# Redesigning a nanobody against TsaE

The target was the tRNA threonylcarbamoyladenosine biosynthesis protein TsaE, from an unclassified member of the Elusimicrobiota.

Target sequence: MAEKLKFKKKNLFITSNPSETIKLGKKIAKRLRPGDIIFLYGELGAGKTTLIKGIARGLGIKKLIISPSFVLVKEYPQKNFFHIDLYRIKDFDFLMSGLNEYLSKKNIVAIEWAEKIENLVKPEKNIIKIKINLKENEKREISVETN

Starting nanobody, numbered sequentially along the chain: DVQLVESGGGLVQAGGSLRLSCAASGFTFSSYVMYWGRQAPGKGREWVSGISRNSYVTAYASSVKGRFTISRDNAKNTLYLQMNNLKPEDTALYYCVKDGRPGGKYHRRPATNNYWGQGTQVTVSS

Here is the predicted structure of the unmutated complex.
């Protein structure tokens, strides 16, 4: 078996439907390591949760994946995977609520609306930035950038 | 008993630097998120900065971002605030603050029983 390989610093993908976005999520999951933090960017409805569904499936999670936005976090502790939605959060609340505790060396954490906390996490951490832009004909442009 | 002792304040000219320290005792320092708060003359208390138990996450008020750096040394039970490019509006009593709940879990809202030290005065002259 070949050794695990990291993504290039920046990769660009085009998807034409949710199934393709899920397949991309599964590919990304194969490259994830414990402690990786995934920052997801994109407007409402761009496909962030669909991509996370693919990631979760690629990690072996069989439960239905839905956005945790009301409760801020959905836990999948059997795979050390945590899905955080920061749509409603304010600056200091990330620390004061204890959400930062999910950012550990053993956890994989996917964060929607990451622009709200991107300046709070030390830049030396294993951060994967994923930006989803809407394109014509329901296509998505998905960039994946690693430190 | 919880004790937070701030030091390192003083009088400094605008553009200068200070490093605040907070010696903590009476609790397991490494188990708590820590903050710096401040109170300017005639104003309410405001949050300045915060730092997670393992220093992976830091937070800053917009007014101090890029100028102030929070850090902690869990082996020495000490919290720090490096303050650079100080401005007259930074003049305040600066407090070391212990989160009211030990870390390790997510909660929907902040603790209601945070512990504030006595503070150290920072005065920035024009």
């Amino acid at each position: 078996m070949a050794e695990k390989l990291k993504f290039k610093k920046k990769n660009l993908f085009i998807t034409s439907n949710p199934s393709e976005t899920i397949k991309l999520g599964k590919k990304i999951a194969k490259r994830l390591r414990p402690g990786d933090i995934i920052f997801l960017y994109g407007e409402l409805g761009a496909g962030k949760t669909t991509l996370i569904k693919g990631i979760a499936r690629g990690l072996g999670i069989k439960k239905l994946i839905i956005s945790p936005s009301f409760v801020l976090v959905k836990e999948y502790p059997q795979k050390n995977f945590f899905h955080i939605d920061l749509y409603r959060i304010k600056d200091f609340d990330f620390l004061m609520s204890g959400l930062n505790e999910y950012l550990s060396k053993k956890n994989i954490v996917a964060i929607e609306w990451a622009e709200k906390i991107e300046n709070l996490v030390k830049p030396e951490k294993n951060i994967i930035k994923i930006k989803i832009n809407l394109k014509e004909n329901e296509k998505r442009e998905i960039s994946v950038e690693t430190n | 008993d919880v004790q937070l002792v701030e030091s390192g304040g003083g009088l400094v000219q605008a553009g200068g630097s200070l490093r605040l320290s907070c010696a903590a005792s009476g609790f397991t320092f490494s188990s708590y998120v820590m903050y710096w708060g401040r109170q300017a003359p005639g104003k309410g208390r405001e949050w300045v900065s915060g730092i997670s138990r393992n220093s992976y996450v830091t937070a800053y008020a917009s007014s101090v971002k890029g100028r102030f750096t929070i850090s902690r040394d869990n082996a020495k039970n000490t919290l720090y605030l490096q303050m650079n490019n100080l401005k007259p509006e930074d003049t305040a009593l600066y407090y070391c603050v212990k989160d009211g709940r030990p870390g390790g879990k997510y909660h929907r809202r902040p603790a209601t029983n945070n512990y504030w030290g006595q503070g150290t005065q920072v005065t920035v002259s024009s």

All structures and effects described here came from computational prediction, and none was measured.

## CDR3 and the target's central helix

Round 1 made the change Y106F in the starting nanobody, the initial template. This CDR3 tyrosine lay against target L72, V73, S97, G98, L99 and Y102, and hydrogen-bonded to the backbone of V71. The variant was predicted to bind far worse, with no reliable binding pose. Phenylalanine lacks only the hydroxyl, suggesting that this polar tip helped seat the loop.

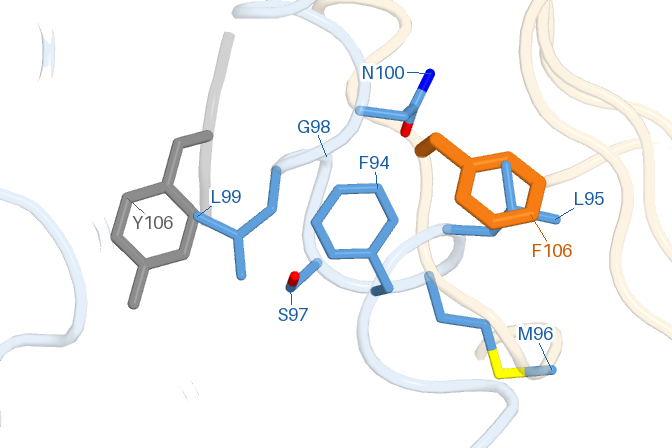
Y106F overlaid on the earlier pose near target F94 through N100, with the old side chain gray, the new one orange and the target blue. Each close-up shows one of several predicted models, with close polar atoms joined by dashes; the text follows the consensus of the predictions, so the two can differ.

## CDR2 and the surface around L95 and E101

Round 2 combined Y35V, S52T and V57D. In CDR1, Y35 touched target M96; in CDR2, S52 grazed L95 and N100, while V57 nestled among F94, L95, N100 and L120. The trio was predicted to impair binding severely, and no convincing complex formed. Burying aspartate in V57's greasy niche would be costly, though the other changes may have contributed.

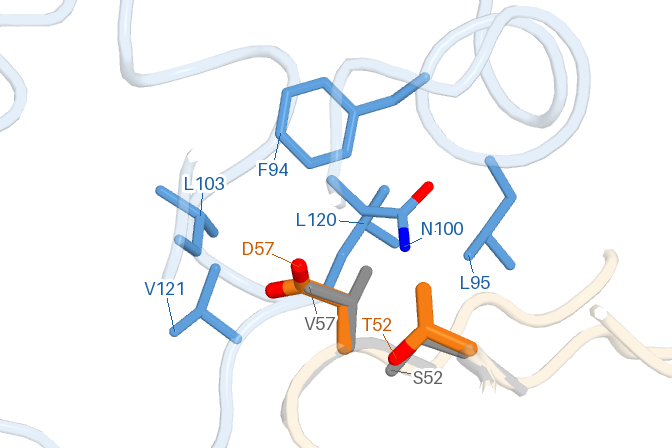
V57D and S52T overlaid on the earlier pose, near target F94, L95, N100 and L120.

Round 3 tried V57W at that niche, with G103S and G104D in CDR3. G103 skimmed target E101, and G104's backbone hydrogen-bonded to it. Predicted binding was far worse, and the nanobody's placement became uncertain. Tryptophan may have overfilled the niche, or the aspartate may have repelled E101.

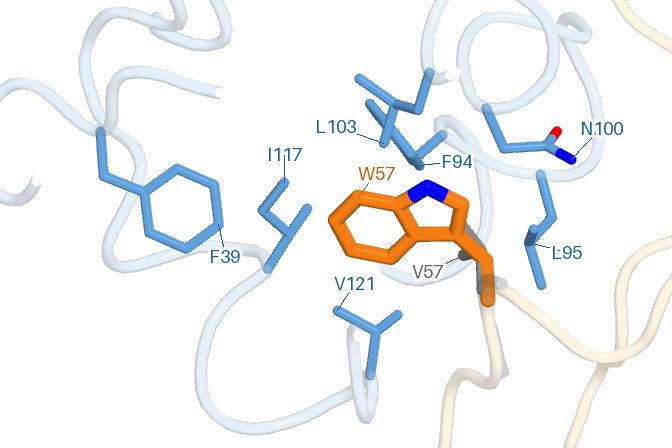
V57W beside target F94, L95, N100 and L103.

Round 4 paired S52F with G103K, at positions only lightly touching target L95 and N100, and E101, respectively. This variant was also predicted to bind much worse, without a dependable pose. A small residue with little contact may still have no room to grow.

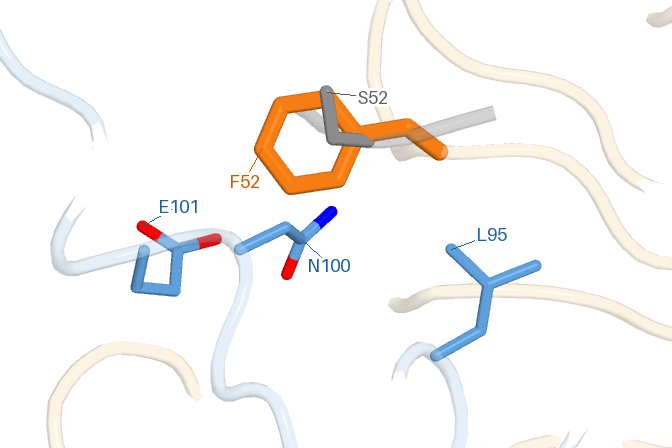
S52F with target L95, N100 and E101.

In round 5, R53F and T58W replaced two CDR2 residues: R53 formed a salt bridge with target E101, and T58 shared a backbone hydrogen bond with L120. The pair was predicted to impair binding greatly, leaving no trustworthy pose. Phenylalanine cannot form a salt bridge, and tryptophan may have crowded the backbone pairing.

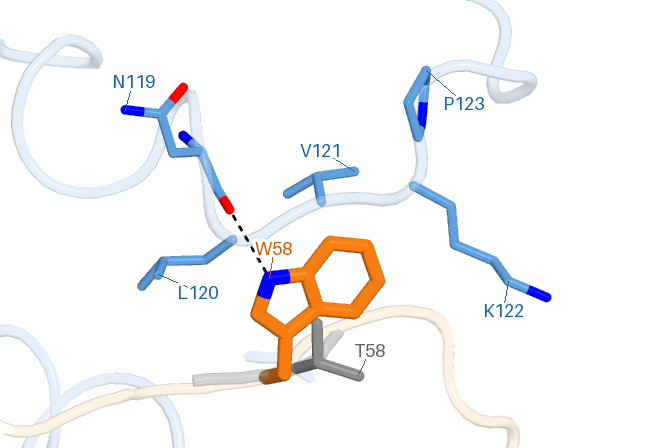
T58W alongside target N119 through P123.

Round 6 changed only E101's salt-bridge partner, with R53N. The nanobody was predicted to bind worse. N53 just brushed target N100 and E101. Binder R101 gained a hydrogen bond to M96's backbone, but A59 and P110 lost touch with target L120 and M96. Short, neutral asparagine apparently could not replace arginine's reach and charge.

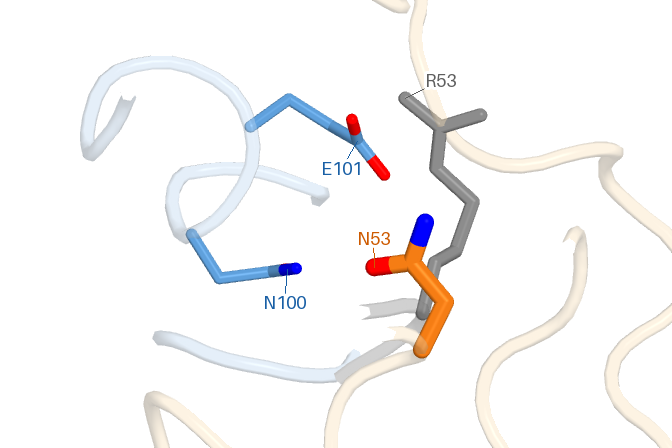
R53N near target N100 and E101.

Round 7 brought R53K and G104S, altering both the salt bridge and the backbone hydrogen bond to target E101. Binding was predicted to be far worse, with no credible pose. Keeping the positive charge was not enough: either arginine's broad, forked tip mattered, or the loop needed glycine's flexibility.

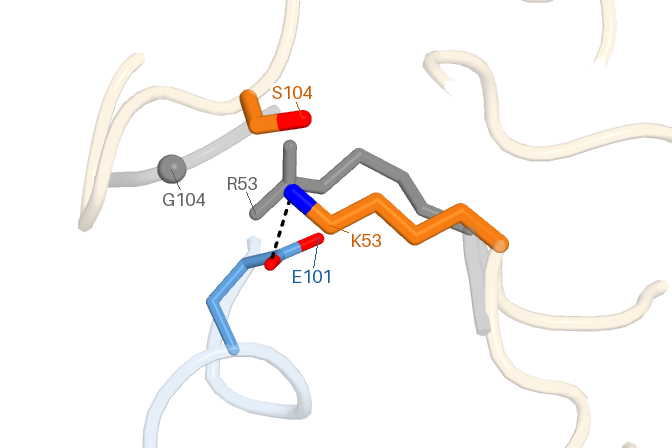
R53K and G104S around target E101.

## The patches around F92 and K122

Round 8 introduced N54D and A59Y in CDR2. N54 grazed target L103, and A59 rested against F92 and L120. Together they were predicted to improve binding, and the variant became the template. Y59 lay against target D91 and F92, while D54 sat loosely by K125, forming a salt bridge in later models. Binder Y35 gained contact with F92 and Y56 with K122, although V57 lost L95. Aromatic packing and complementary charge could both have helped.

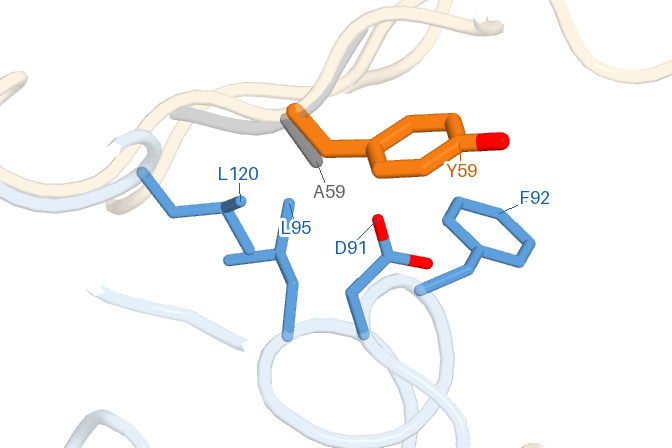
A59Y with target D91, F92, L95 and L120.

Round 9 made Y35F, Y56L and D99N. Y35 now touched target F92, L95 and M96; Y56 lay along K122 and K125, pairing backbones with K122; and D99, in CDR3, skimmed M96. The variant was predicted to bind better, so all three were carried forward. F35 and L56 kept their predecessors' contacts, and N99 hydrogen-bonded to M96's backbone. Binder V57 regained L95, while P110 lost M96. Asparagine can donate a hydrogen bond where aspartate cannot, and phenylalanine suits an oily patch, but neither was tested alone.

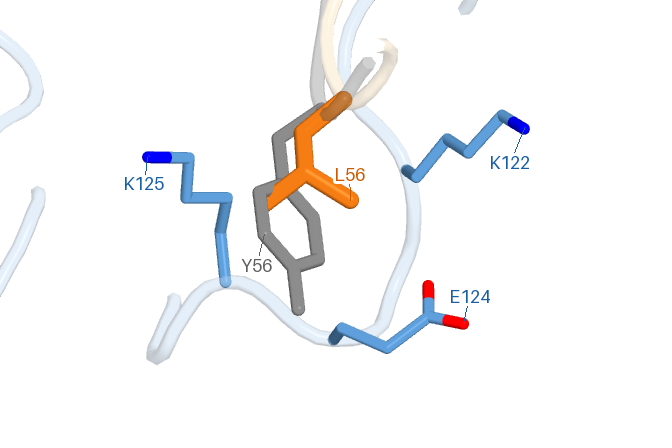
Y56L beside target K122, E124 and K125.

Round 10 combined R53Y, at the salt bridge to target E101, with Y59A, at the contact with D91 and F92. These changes were predicted to impair binding heavily, and no reliable complex emerged. Since the starting design had docked with alanine at 59, losing the arginine was the stronger suspect.

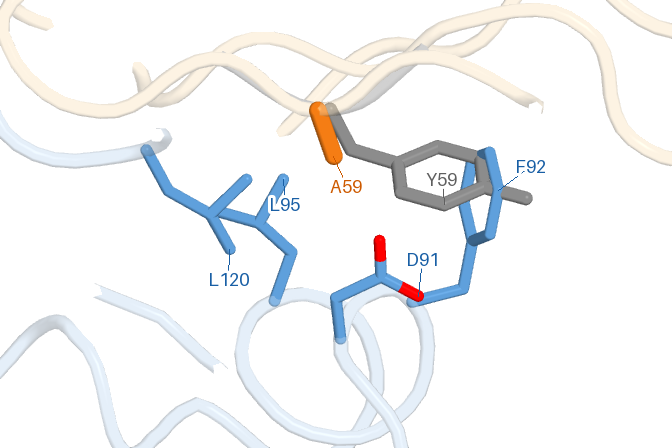
Y59A near target D91, F92, L95 and L120.

Round 11 made the single change Y59F to the ring touching target D91 and F92. It was predicted to bind far worse. F59 left D91 and settled among F92, L95, I117, N119 and L120, and binder Y60 picked up N119 and V121. Meanwhile, D54 lost its salt bridge to K125, and L56 lost its hold on K122. Without the hydroxyl, the ring seemingly sank into a greasier site and pulled CDR2 out of position, so new contacts displaced more useful ones.

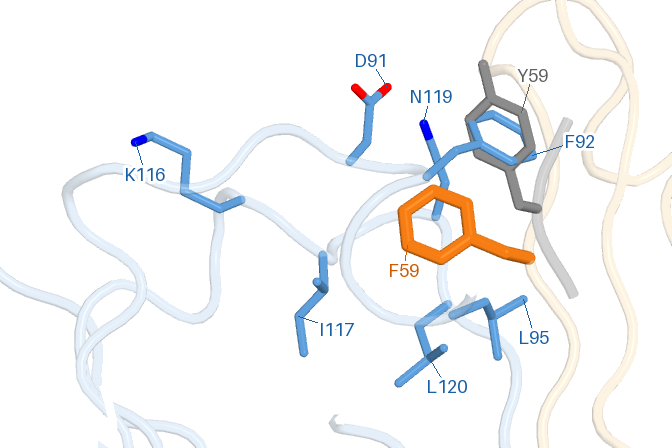
Y59F among target D91, F92, L95, I117, N119 and L120.

Round 12 tried R53Y with L56S, changing the partner of target E101 and the leucine lying along K122 and K125. Predicted binding was much worse, with the pose unresolved. Tyrosine lacks arginine's charge, and serine offers little surface to the lysines' hydrocarbon stems; either loss could have mattered.

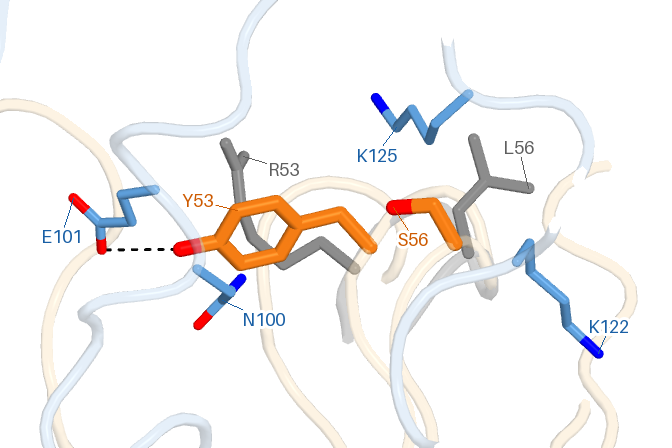
L56S and R53Y with target N100, E101, K122 and K125.

Round 13 made T58I, at the residue whose backbone paired with target L120. This change was predicted to improve binding and joined the template. I58 kept the hydrogen bond and added contact with K122, while binder R108 reached target S69. Isoleucine branches like threonine, so it probably preserved the backbone shape while offering the lysine's stem more nonpolar surface.

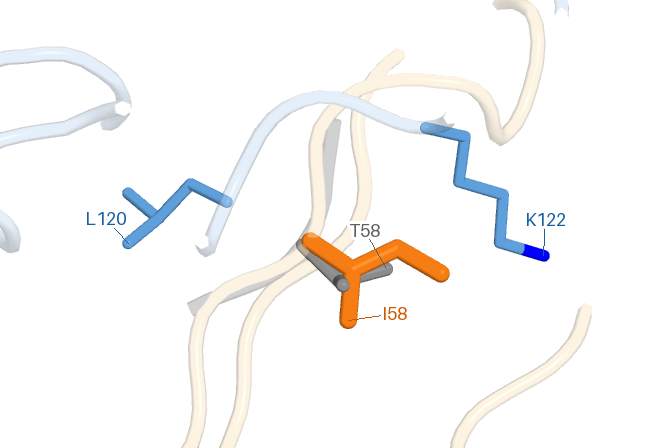
T58I next to target L120 and K122.

## The rim of the interface and nearby loops

Round 14 tested P110G, at a CDR3 proline that no longer had a stable target contact. Predicted binding was essentially unchanged, and the template stayed. G110 likewise made no lasting contact, and binder R108 left target S69. Neither that touch nor proline's rigidity seemed important.

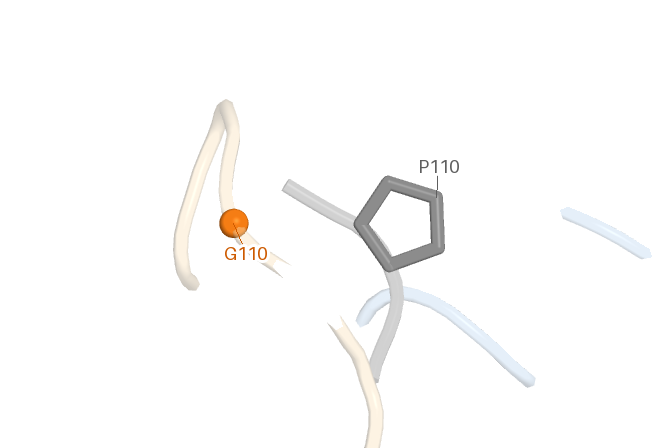
P110G, with the old binder overlaid on the new pose and no target residue close enough to draw.

Round 15 combined F35L, S55Y and L56I. F35 covered target F92, L95 and M96, S55 grazed K122, and L56 lay along K122, E124 and K125. The set was predicted to impair binding sharply. L35 lost L95, and I56 kept its backbone bond to K122 but leaned only on K125. Binder D54's salt bridge and R108's contact disappeared, despite new contacts from Y55's backbone to K122 and from Y59 to L120. Staying hydrophobic at 35 and 56 may not have sufficed without the same shapes, though the bulky Y55 could also have been responsible.

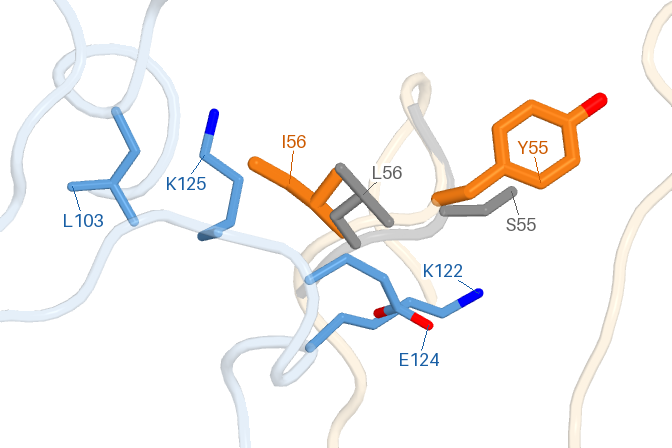
L56I and S55Y near target L103, K122, E124 and K125.

Round 16 brought S31D, I51M and P102R, one in each CDR. I51 brushed target L95, and the others had no persistent contact. The variant was predicted to bind about as well and was not kept. The new residues stayed equally peripheral, probably explaining the tolerance. Binder Y106 gained a hydrogen bond to target N107 and binder N114 touched M96, while R108 left S69.

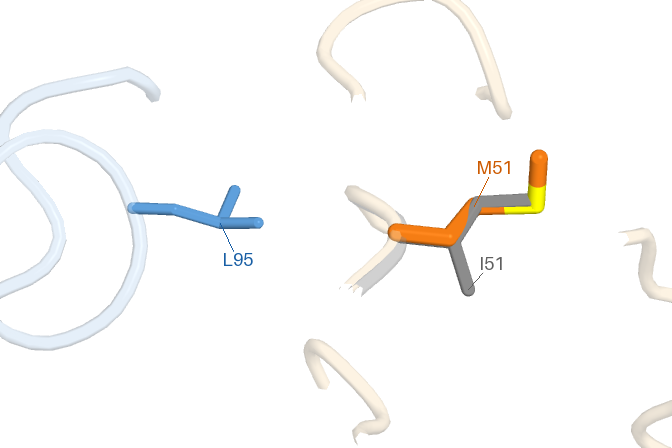
I51M near target L95.

Round 17 paired L56K with K105H. L56 ran along target K122, E124 and K125, while K105, in CDR3, skimmed G98 and E101. The pair was predicted to bind worse. K56 only grazed V121, without the backbone bond to K122, and H105 remained loosely in contact. Binder I58 lost K122, though Y59 gained L120. Repulsion between K56 and the target's lysines was a plausible cause.

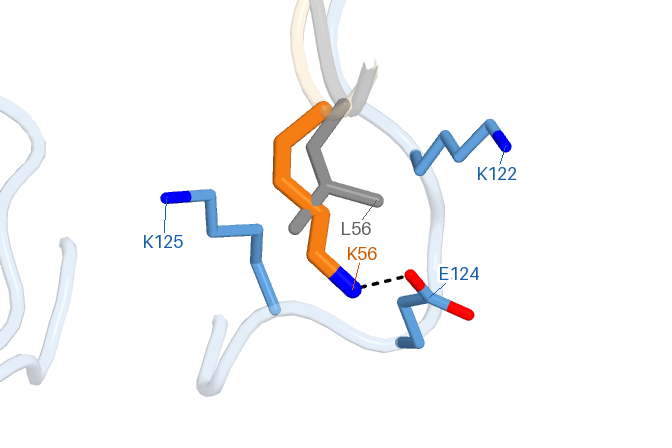
L56K beside target K122, E124 and K125.

Round 18 made D54Y and G103D. D54 formed the salt bridge with target K125, and G103 lightly touched E101. The changes were predicted to impair binding substantially. Y54 found no stable partner, and D103 pressed its negative charge against E101. Binder G104 lost its hydrogen bond to E101, and L56 its side-chain contact with K122. Removing an attraction and adding a repulsion probably both hurt.

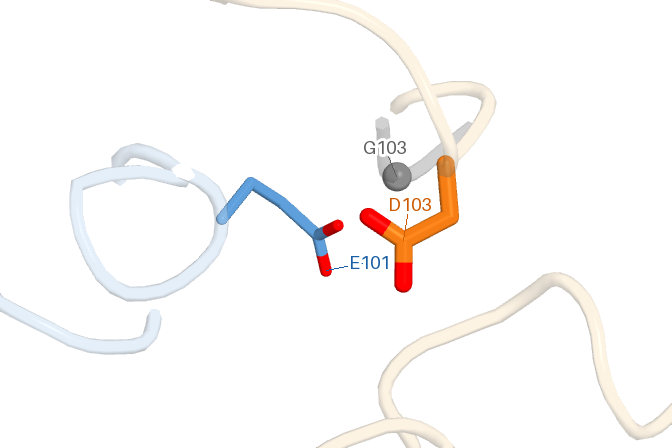
G103D next to target E101.

## What TsaE wants from a binder

The best design came from round 13 and carried Y35F, N54D, Y56L, T58I, A59Y and D99N. It was predicted to bind far better than the starting nanobody, with a confidently modelled interface.

Final sequence: DVQLVESGGGLVQAGGSLRLSCAASGFTFSSYVMFWGRQAPGKGREWVSGISRDSLVIYYASSVKGRFTISRDNAKNTLYLQMNNLKPEDTALYYCVKNGRPGGKYHRRPATNNYWGQGTQVTVSS

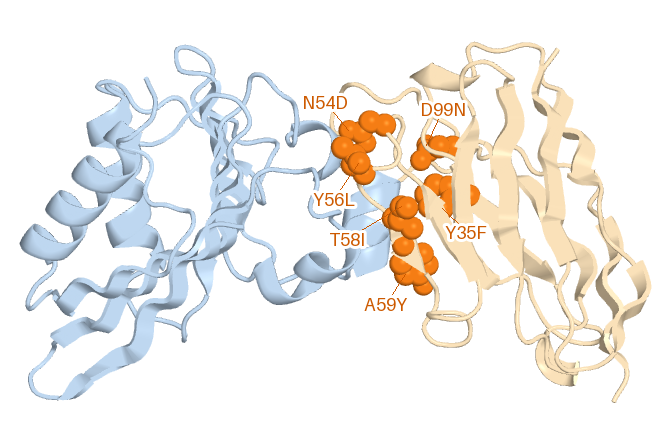
The final complex, with the target pale blue, the binder pale orange and the changed side chains as orange spheres.

The predictions favored a nonpolar center, with binder V33, F35, W47 and V57 covering target F92, F94, L95 and M96. Around it, they favored complementary charges: binder R53 for target E101, and D54 for K125. Binder L56 and I58 paired backbones with target K122 and L120 while laying nonpolar side chains along K122. In CDR3, N99, G104 and H107 hydrogen-bonded to target M96, E101 and S97. Positions 59 and 106 called for tyrosine over phenylalanine, as removing either hydroxyl alone greatly impaired predicted binding.

Binder positions 31, 51, 102 and 110 tolerated the substitutions tried. The predictions argued against replacing R53 and, less certainly because these changes came in groups, against bulk at 52 or 57, negative charge at 57 or near target E101, positive charge at 56, and giving up the glycines at 103 and 104.